# Designing a minibinder for a FeoA-like protein

The target is a bacterial ferrous iron transporter FeoA-like domain-containing protein.

Target sequence: MVRTTVSLSELPEGSTATIRDIDSLSPTSQRLLDMGFVPGTSIRAVKKAPMGDPTTFEIRGYQVGLRRSESSLIDVEINPDDR

Starting binder sequence: ELADNERLLYLKSKDGNEYSVIIEFLDDGSIANELENLLSDDKDGLFWVIRILKEDGNIVSLHLTVFDGDKEYEFLIIVDPKDPSRVLSIEALN

Structure prediction before any mutation:
Amino acid sequence: MVRTTVSLSELPEGSTATIRDIDSLSPTSQRLLDMGFVPGTSIRAVKKAPMGDPTTFEIRGYQVGLRRSESSLIDVEINPDDR
Amino acid sequence: ELADNERLLYLKSKDGNEYSVIIEFLDDGSIANELENLLSDDKDGLFWVIRILKEDGNIVSLHLTVFDGDKEYEFLIIVDPKDPSRVLSIEALN
Repeated sequence: MVRTTVSLSELPEGSTATIRDIDSLSPTSQRLLDMGFVPGTSIRAVKKAPMGDPTTFEIRGYQVGLRRSESSLIDVEINPDDR
Repeated sequence: ELADNERLLYLKSKDGNEYSVIIEFLDDGSIANELENLLSDDKDGLFWVIRILKEDGNIVSLHLTVFDGDKEYEFLIIVDPKDPSRVLSIEALN
């Protein structure tokens, strides 16, 4: 099994990943941390807008719309076998 | 142009900020959405959260929180439980 770590901004539509890290240097990062964007949390890319940005994600039972400028702050680990 | 399962909503906060959101209702019960600030091209720090409230398995309301830089706005969107793409009301909470 190969561990694949990518930016959340690169997570393909329909894919689920686990948050590995978040850049804590911005006010946006602090708000995301407060909402539960923390290491170990599962997140799914629900749908990309027709222009490719923003993307709707599902996390902790709610939906979040993020642009690449926000989602690029988050690194996720893709699980090739999500069973 | 909007698909049949999409709705364009206009949102105005009590302090006069204005947003639009496109809401798309998906087959698995999730909601895809795209939000824009209508008064500013500056998208830095703009993101949003939707919480879905259901009764008896039917969507009855959406609670939308818009984060826009230092600002945070909340909107309550009431929908028809028989057809959640039919928006009944929108209320700015601040």

All structures and binding effects described here are computed predictions, not measurements.

## Variant 1

Is the binder change I52→E/K71→R neutral for binding? No, it is predicted to be highly detrimental. I52 has no steady target contact and K71 only grazes target R31, so the contacts don't explain why the variant lacks a reliable binding pose. The starting design remains the parent sequence, the best so far and the basis for the next variant.

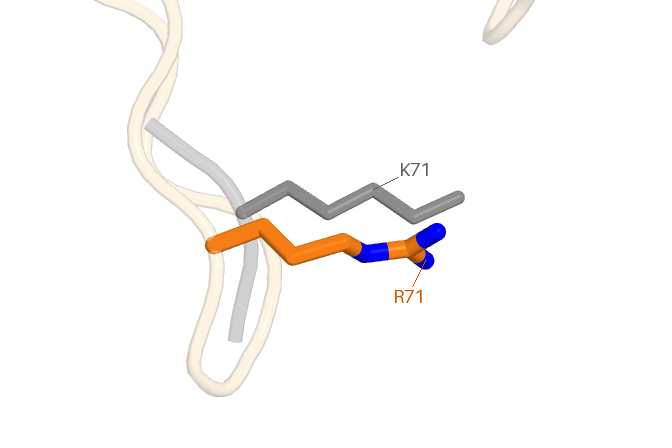
K71→R, with the old side chain gray and the new one orange; target residues, blue in close-ups, are too distant to appear here. Dashes in these pictures mark polar contacts in a single prediction; the text follows the consensus of the predictions, so the two can differ.

## Variant 2

Does L35→D/F67→D undermine what the parent sequence does well? Yes, it severely undermines predicted binding. L35 makes a backbone hydrogen bond to target R67, and F67 rests against target R31 and M35. With both aspartates, no convincing complex forms. Placing a charge beside the nonpolar methionine may be costly, though either substitution could be responsible.

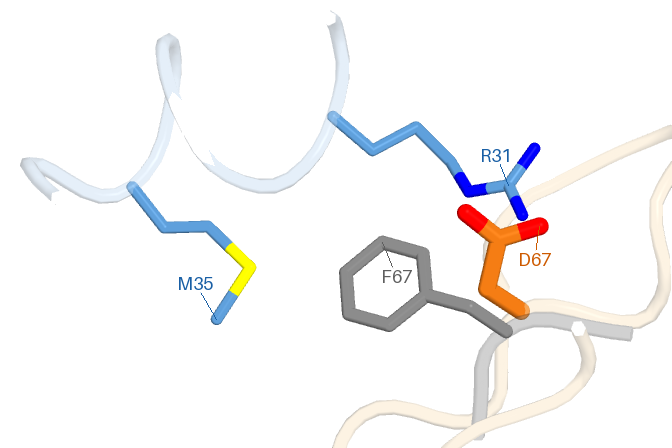
F67→D beside target R31 and M35.

## Variant 3

Does A32→N/L35→Y/V60→R give better affinity than the parent sequence? No, predicted affinity is far poorer. A32 sits against target K47, L35 has its backbone bond to target R67, and V60 makes no consistent contact. The variant has no dependable pose. Larger side chains at 32 and 35 might crowd the interface, but the three effects cannot be separated.

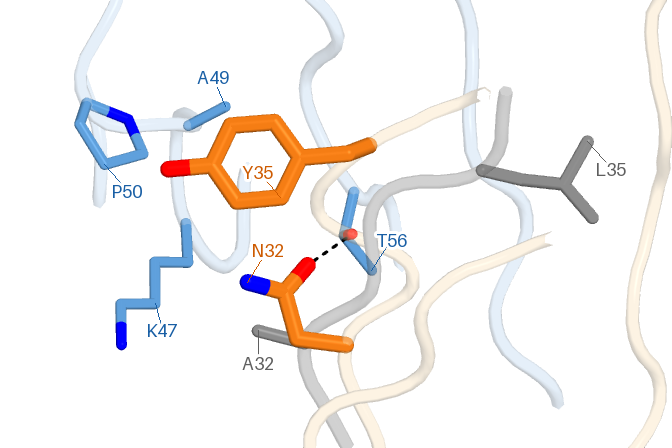
A32→N/L35→Y with target K47, A49, P50 and T56.

## Variant 4

True or false: S30→V/W48→S would outperform the parent sequence. False, it is expected to bind far less well. S30 only skims the target, whereas W48 lies against target P54, G65 and R67 and pairs its backbone with that of G65. Serine cannot replace the broad indole ring, which may be why no clear binding arrangement emerges.

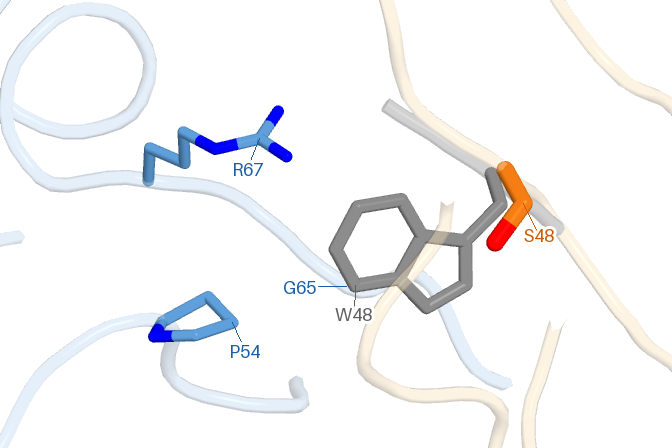
W48→S with target P54, G65 and R67.

## Variant 5

Compared with the parent sequence, does L46→H/W48→Y improve binding? No, modelled binding declines sharply, and the binder's placement becomes uncertain. L46 only brushes target R67 and E70, making the well-packed W48 the likelier loss. Tyrosine is still aromatic, but its smaller ring and polar hydroxyl may suit the patch around target P54 poorly.

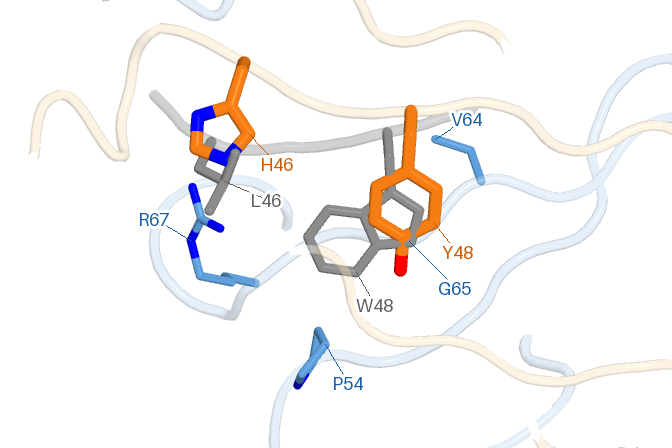
L46→H/W48→Y with target P54, V64, G65 and R67.

## Variant 6

What does R7→F/W48→F do to affinity? It greatly lowers predicted affinity, leaving no trustworthy pose. Binder R7 has no regular contact with the target. Phenylalanine at 48 has no hydroxyl, so the size and shape of tryptophan may be what matters, although the substitution at 7 could also contribute.

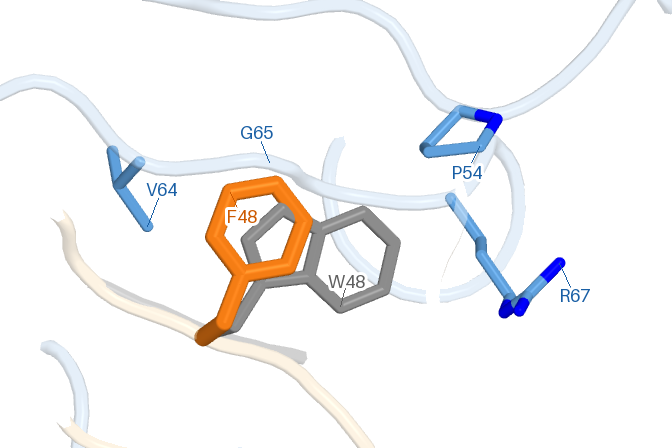
W48→F with target P54, V64, G65 and R67.

## Variant 7

Is K43→H/K71→D a neutral change for binding? No, it is predicted to be beneficial, and this variant becomes the parent sequence. K43 holds a positive charge near target R67, while H43 keeps the packing and hydrogen-bonds to that arginine. D71 makes a backbone hydrogen bond to target R31, which K71 hardly reaches.

Binder G45 also gains a backbone bond to target E70, though binder D44 now approaches that same negative charge. Removing lysines near target arginines plausibly helps, but neither substitution can be credited alone.

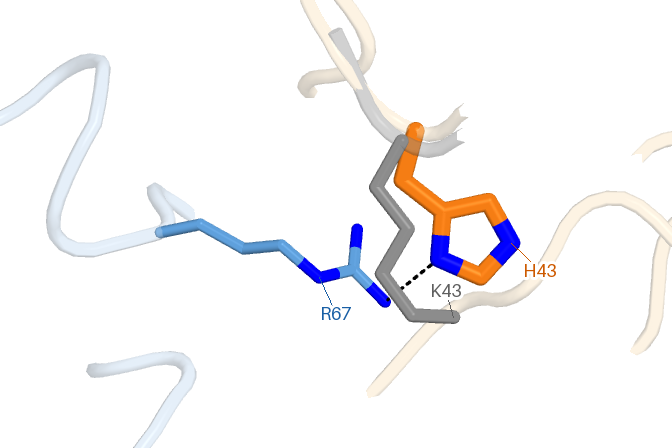
K43→H beside target R67.

## Variant 8

Does D44→E/F47→D undermine the parent sequence's hold on the target? Yes, badly, according to the prediction, which finds no reliable complex. F47 nestles among target T28, R31, L32 and L66, and a short, charged aspartate is probably a poor partner for those leucines. Meanwhile, glutamate at 44 retains the negative charge that lies near target E70.

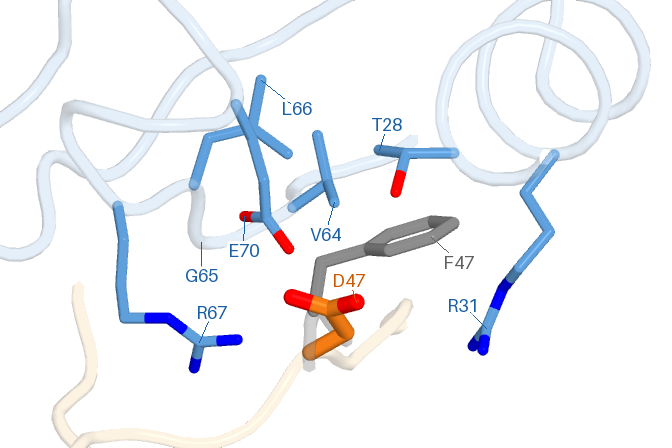
F47→D with target T28, R31, L66 and nearby residues.

## Variant 9

Does S30→K/I31→V give the binder better affinity? Yes, computed affinity is better, and both substitutions are carried forward. S30 makes only glancing contacts, whereas K30 forms a salt bridge with target E58. V31 makes a backbone hydrogen bond to target Q63, which I31 only brushes in the parent sequence. These gains seem to outweigh the loss of binder E24's packing against target K47 and binder D28's salt bridge with target R44.

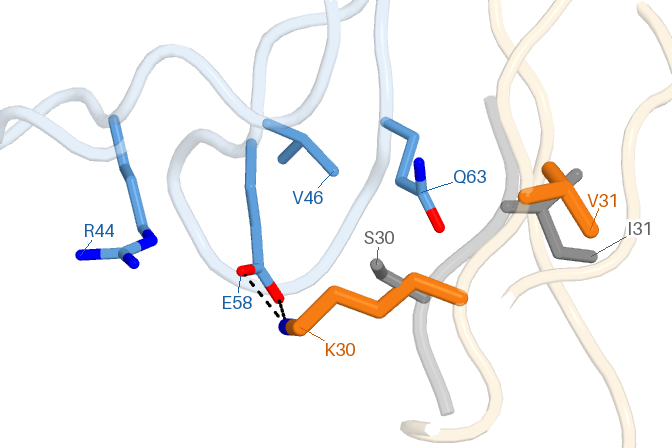
S30→K/I31→V with target R44, V46, E58 and Q63.

## Variant 10

True or false: H43→N/W48→Y/G69→R would bind better than the parent sequence. False, it is predicted to fall far short. Y48 loses tryptophan's packing and its backbone bond with target G65, N43 scarcely reaches target R67, and binder G45 loses its bond to target E70. R69 keeps the backbone bond to target R31, so the damage probably lies around 43 and 48.

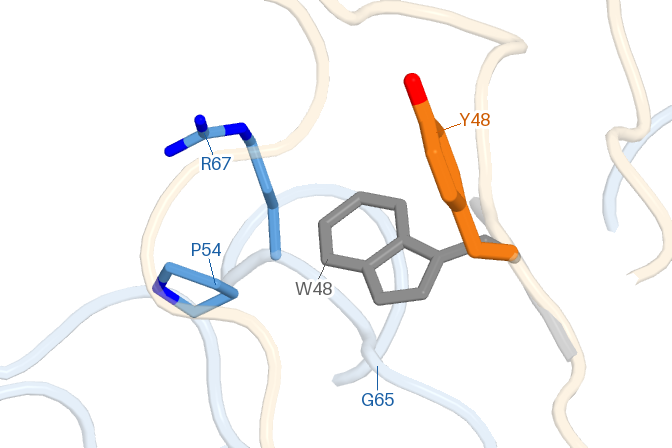
W48→Y with target P54, G65 and R67.

## Variant 11

Does A32→E/I52→T improve on the parent sequence's binding? No, predicted binding declines steeply, with no settled pose. A32 touches target K47, so glutamate might seem a natural partner, but there may be room only for a small side chain. I52 merely grazes target Q63, yet both variants replacing it fare badly, so it might support the binder's own fold.

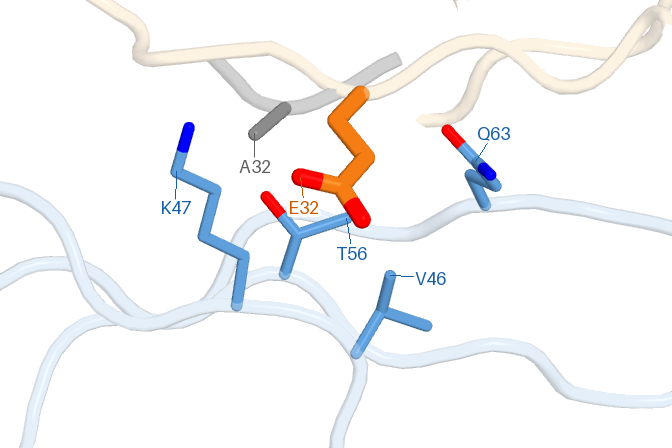
A32→E with target V46, K47, T56 and Q63.

## Variant 12

What does N33→M/H43→D/W48→F do to affinity? It lowers the expected affinity. F48 keeps the backbone bond with target G65 but loses tryptophan's packing, and D43 has little contact with target R67 despite their opposite charges. M33 retains the backbone bond to target T56 and adds packing against target V64 and G65, which may soften the loss.

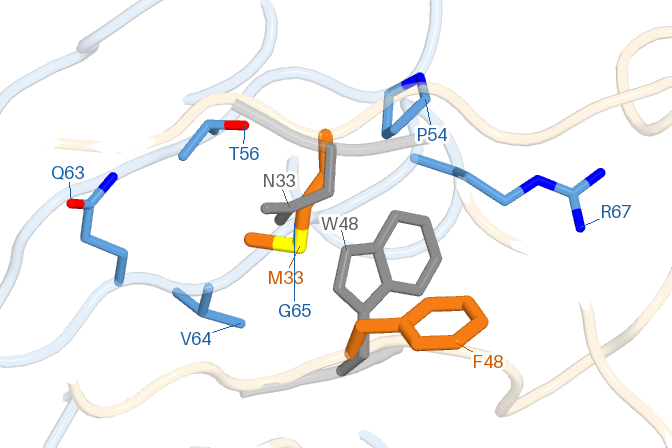
N33→M/W48→F with target P54, T56, Q63, V64, G65 and R67.

## Variant 13

Is E18→L/N33→S/H43→K neutral as far as binding goes? No, it is computed to be beneficial, and all three substitutions enter the parent sequence. The contacts don't explain the gain. Position 18 has no steady target contact before or after, and S33 keeps asparagine's backbone bond to target T56. K43 leans on target R67 as histidine does, but restores the like-charge pairing. This cautions against crediting histidine for the gain in variant 7.

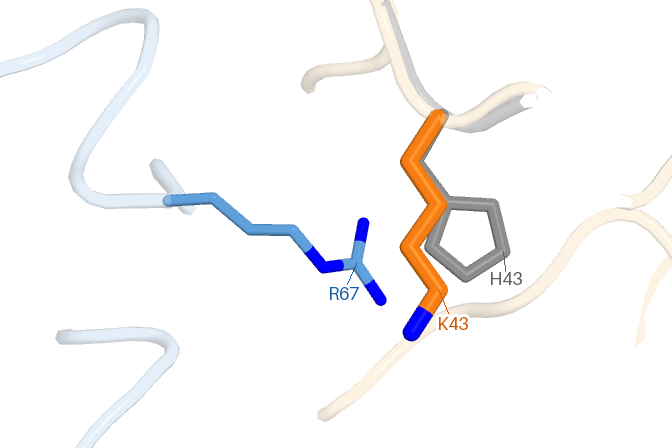
H43→K beside target R67.

## Variant 14

Does K30→T/K43→H undermine what the parent sequence does well? No, predicted binding keeps pace, though the variant is not carried forward. T30 trades the salt bridge with target E58 for packing against target Q63, and binder V31 loses its backbone bond there. In return, like-charge pairings with target R44 and R67 disappear, and binder R51 settles against target Y62. The gains and losses may roughly cancel.

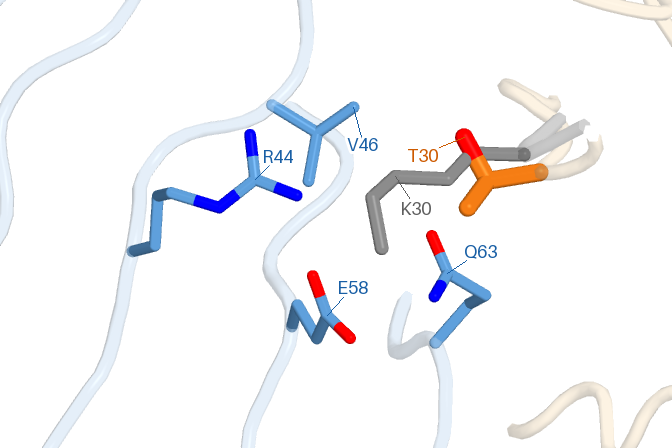
K30→T with target R44, V46, E58 and Q63.

## Variant 15

Does I50→Y/D71→S give better affinity than the parent sequence? No, modelled affinity is poorer. Both positions keep their backbone hydrogen bonds, 50 with target Q63 and 71 with target R31. Binder K30 and R51 even gain packing, although binder G45 loses its bond to target E70. That loss, or removing a negative charge near target R31, could matter, but the contacts give no clear answer.

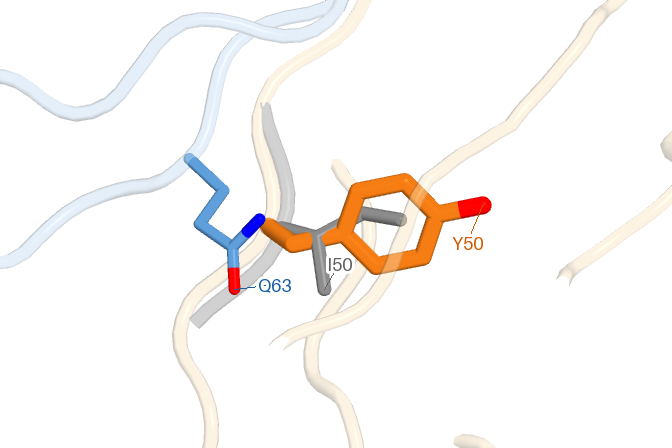
I50→Y beside target Q63.

## Variant 16

True or false: E34→I/W48→H would outperform the parent sequence. False, it is predicted to bind much more weakly and has no credible pose. E34 lies against target A49 and P54, and W48 covers the same proline. Changing both probably disrupts this shared patch, with histidine offering a smaller, more polar ring than tryptophan.

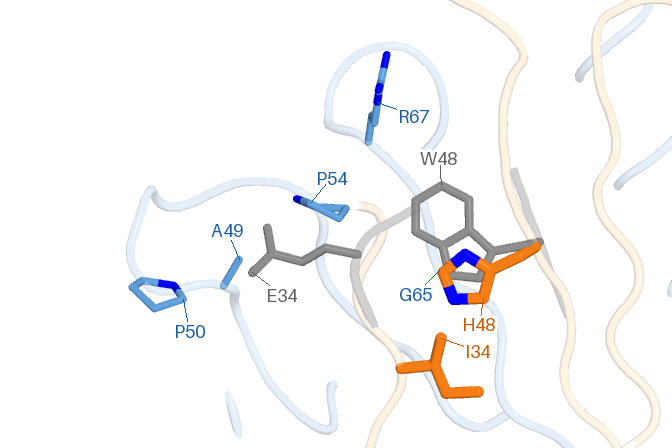
E34→I/W48→H with target A49, P50, P54, G65 and R67.

## Variant 17

Set against the parent sequence, does F47→W/W48→Y show improved binding? No, computed binding drops a long way. W47 reaches target M35 and V64 while giving up target T28. Y48 still touches and bonds to target G65, but loses target P54 and R67. The decline fits the other replacements of W48, so whether tryptophan is acceptable at 47 remains open.

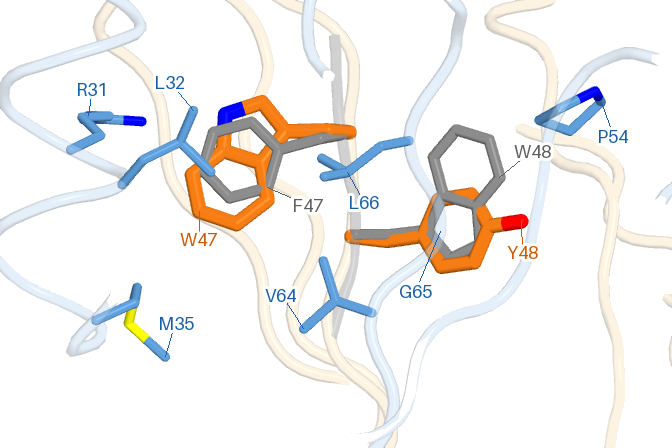
F47→W/W48→Y with target R31, L32, M35, P54, V64, G65 and L66.

## Variant 18

What does K30→G/S33→H do to affinity? It lowers predicted affinity by a wide margin. G30 cannot form the salt bridge with target E58, and H33 exchanges the backbone bond to target T56 for contact with target A49 and P50. Binder V31, A32 and E34 lose their respective interactions with target Q63, K47 and P54. Flexible glycine and bulkier histidine may together shift this whole strand.

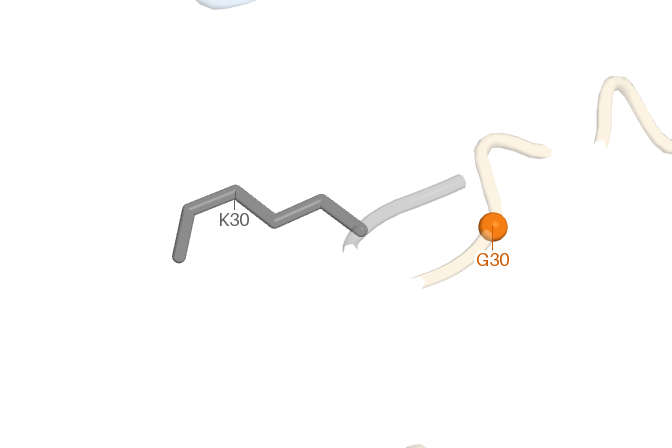
K30→G, with the old binder laid onto the new pose and no target residue near enough to draw.

## Variant 19

Is E24→L/E34→G/R51→L a neutral change? No, it is predicted to be very detrimental, and no well-defined complex results. E24 forms a salt bridge with target K47, E34 rests on target A49 and P54, and R51 lightly touches target Y62. Losing the charge pair and placing glycine in an interface strand are both plausible causes.

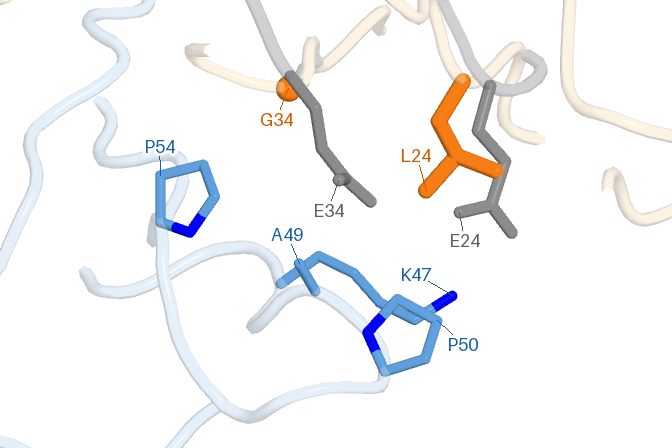
E24→L/E34→G, laid onto the earlier design's pose, with target K47, A49, P50 and P54.

## Which design comes out best?

Variant 13 does, with predicted binding far better than that of the starting design. Its net substitutions are E18→L/S30→K/I31→V/N33→S/K71→D, since position 43 returns to lysine.

Final sequence: ELADNERLLYLKSKDGNLYSVIIEFLDDGKVASELENLLSDDKDGLFWVIRILKEDGNIVSLHLTVFDGDDEYEFLIIVDPKDPSRVLSIEALN

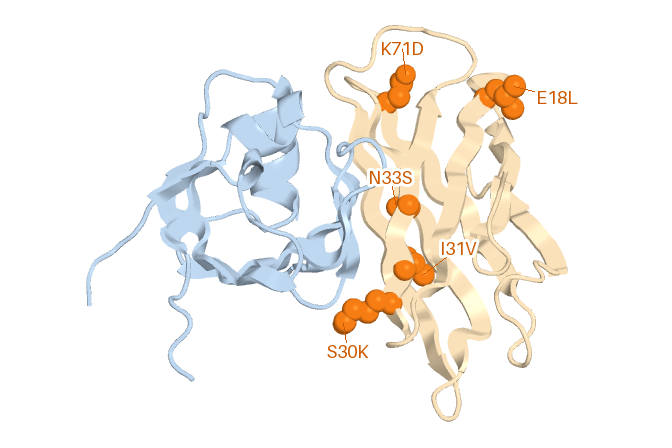
The final complex, with the target pale blue, the binder pale orange and side chains that differ from the start as orange spheres.

## What does this target want from a binder?

The predictions favor two binder strands held by backbone hydrogen bonds: positions 31, 33 and 35 bond to target Q63, T56 and R67, while 48 and 50 pair with target G65 and Q63.

Nonpolar packing accompanies these bonds. The clearest preference is for tryptophan at 48, against target P54, G65 and R67. Every variant replacing it fares worse, even with another aromatic, although each carries other substitutions too. Binder F47 meets target L32 and L66, while binder V49 and F67 cover target M35.

Around this core, the favored design places E24 by target K47, K30 by target E58, and a segment containing D70 and D71 by target R31. Charge matching is only a partial guide, since lysine and histidine at 43 both appear in improved designs, and T30 with H43 keeps pace.

The predictions favor keeping 32 and 33 small, and avoiding aspartate in place of the contacting phenylalanines, glycine in the strand at 30 or 34, and polar replacements for I52, though all these lessons come from combined substitutions.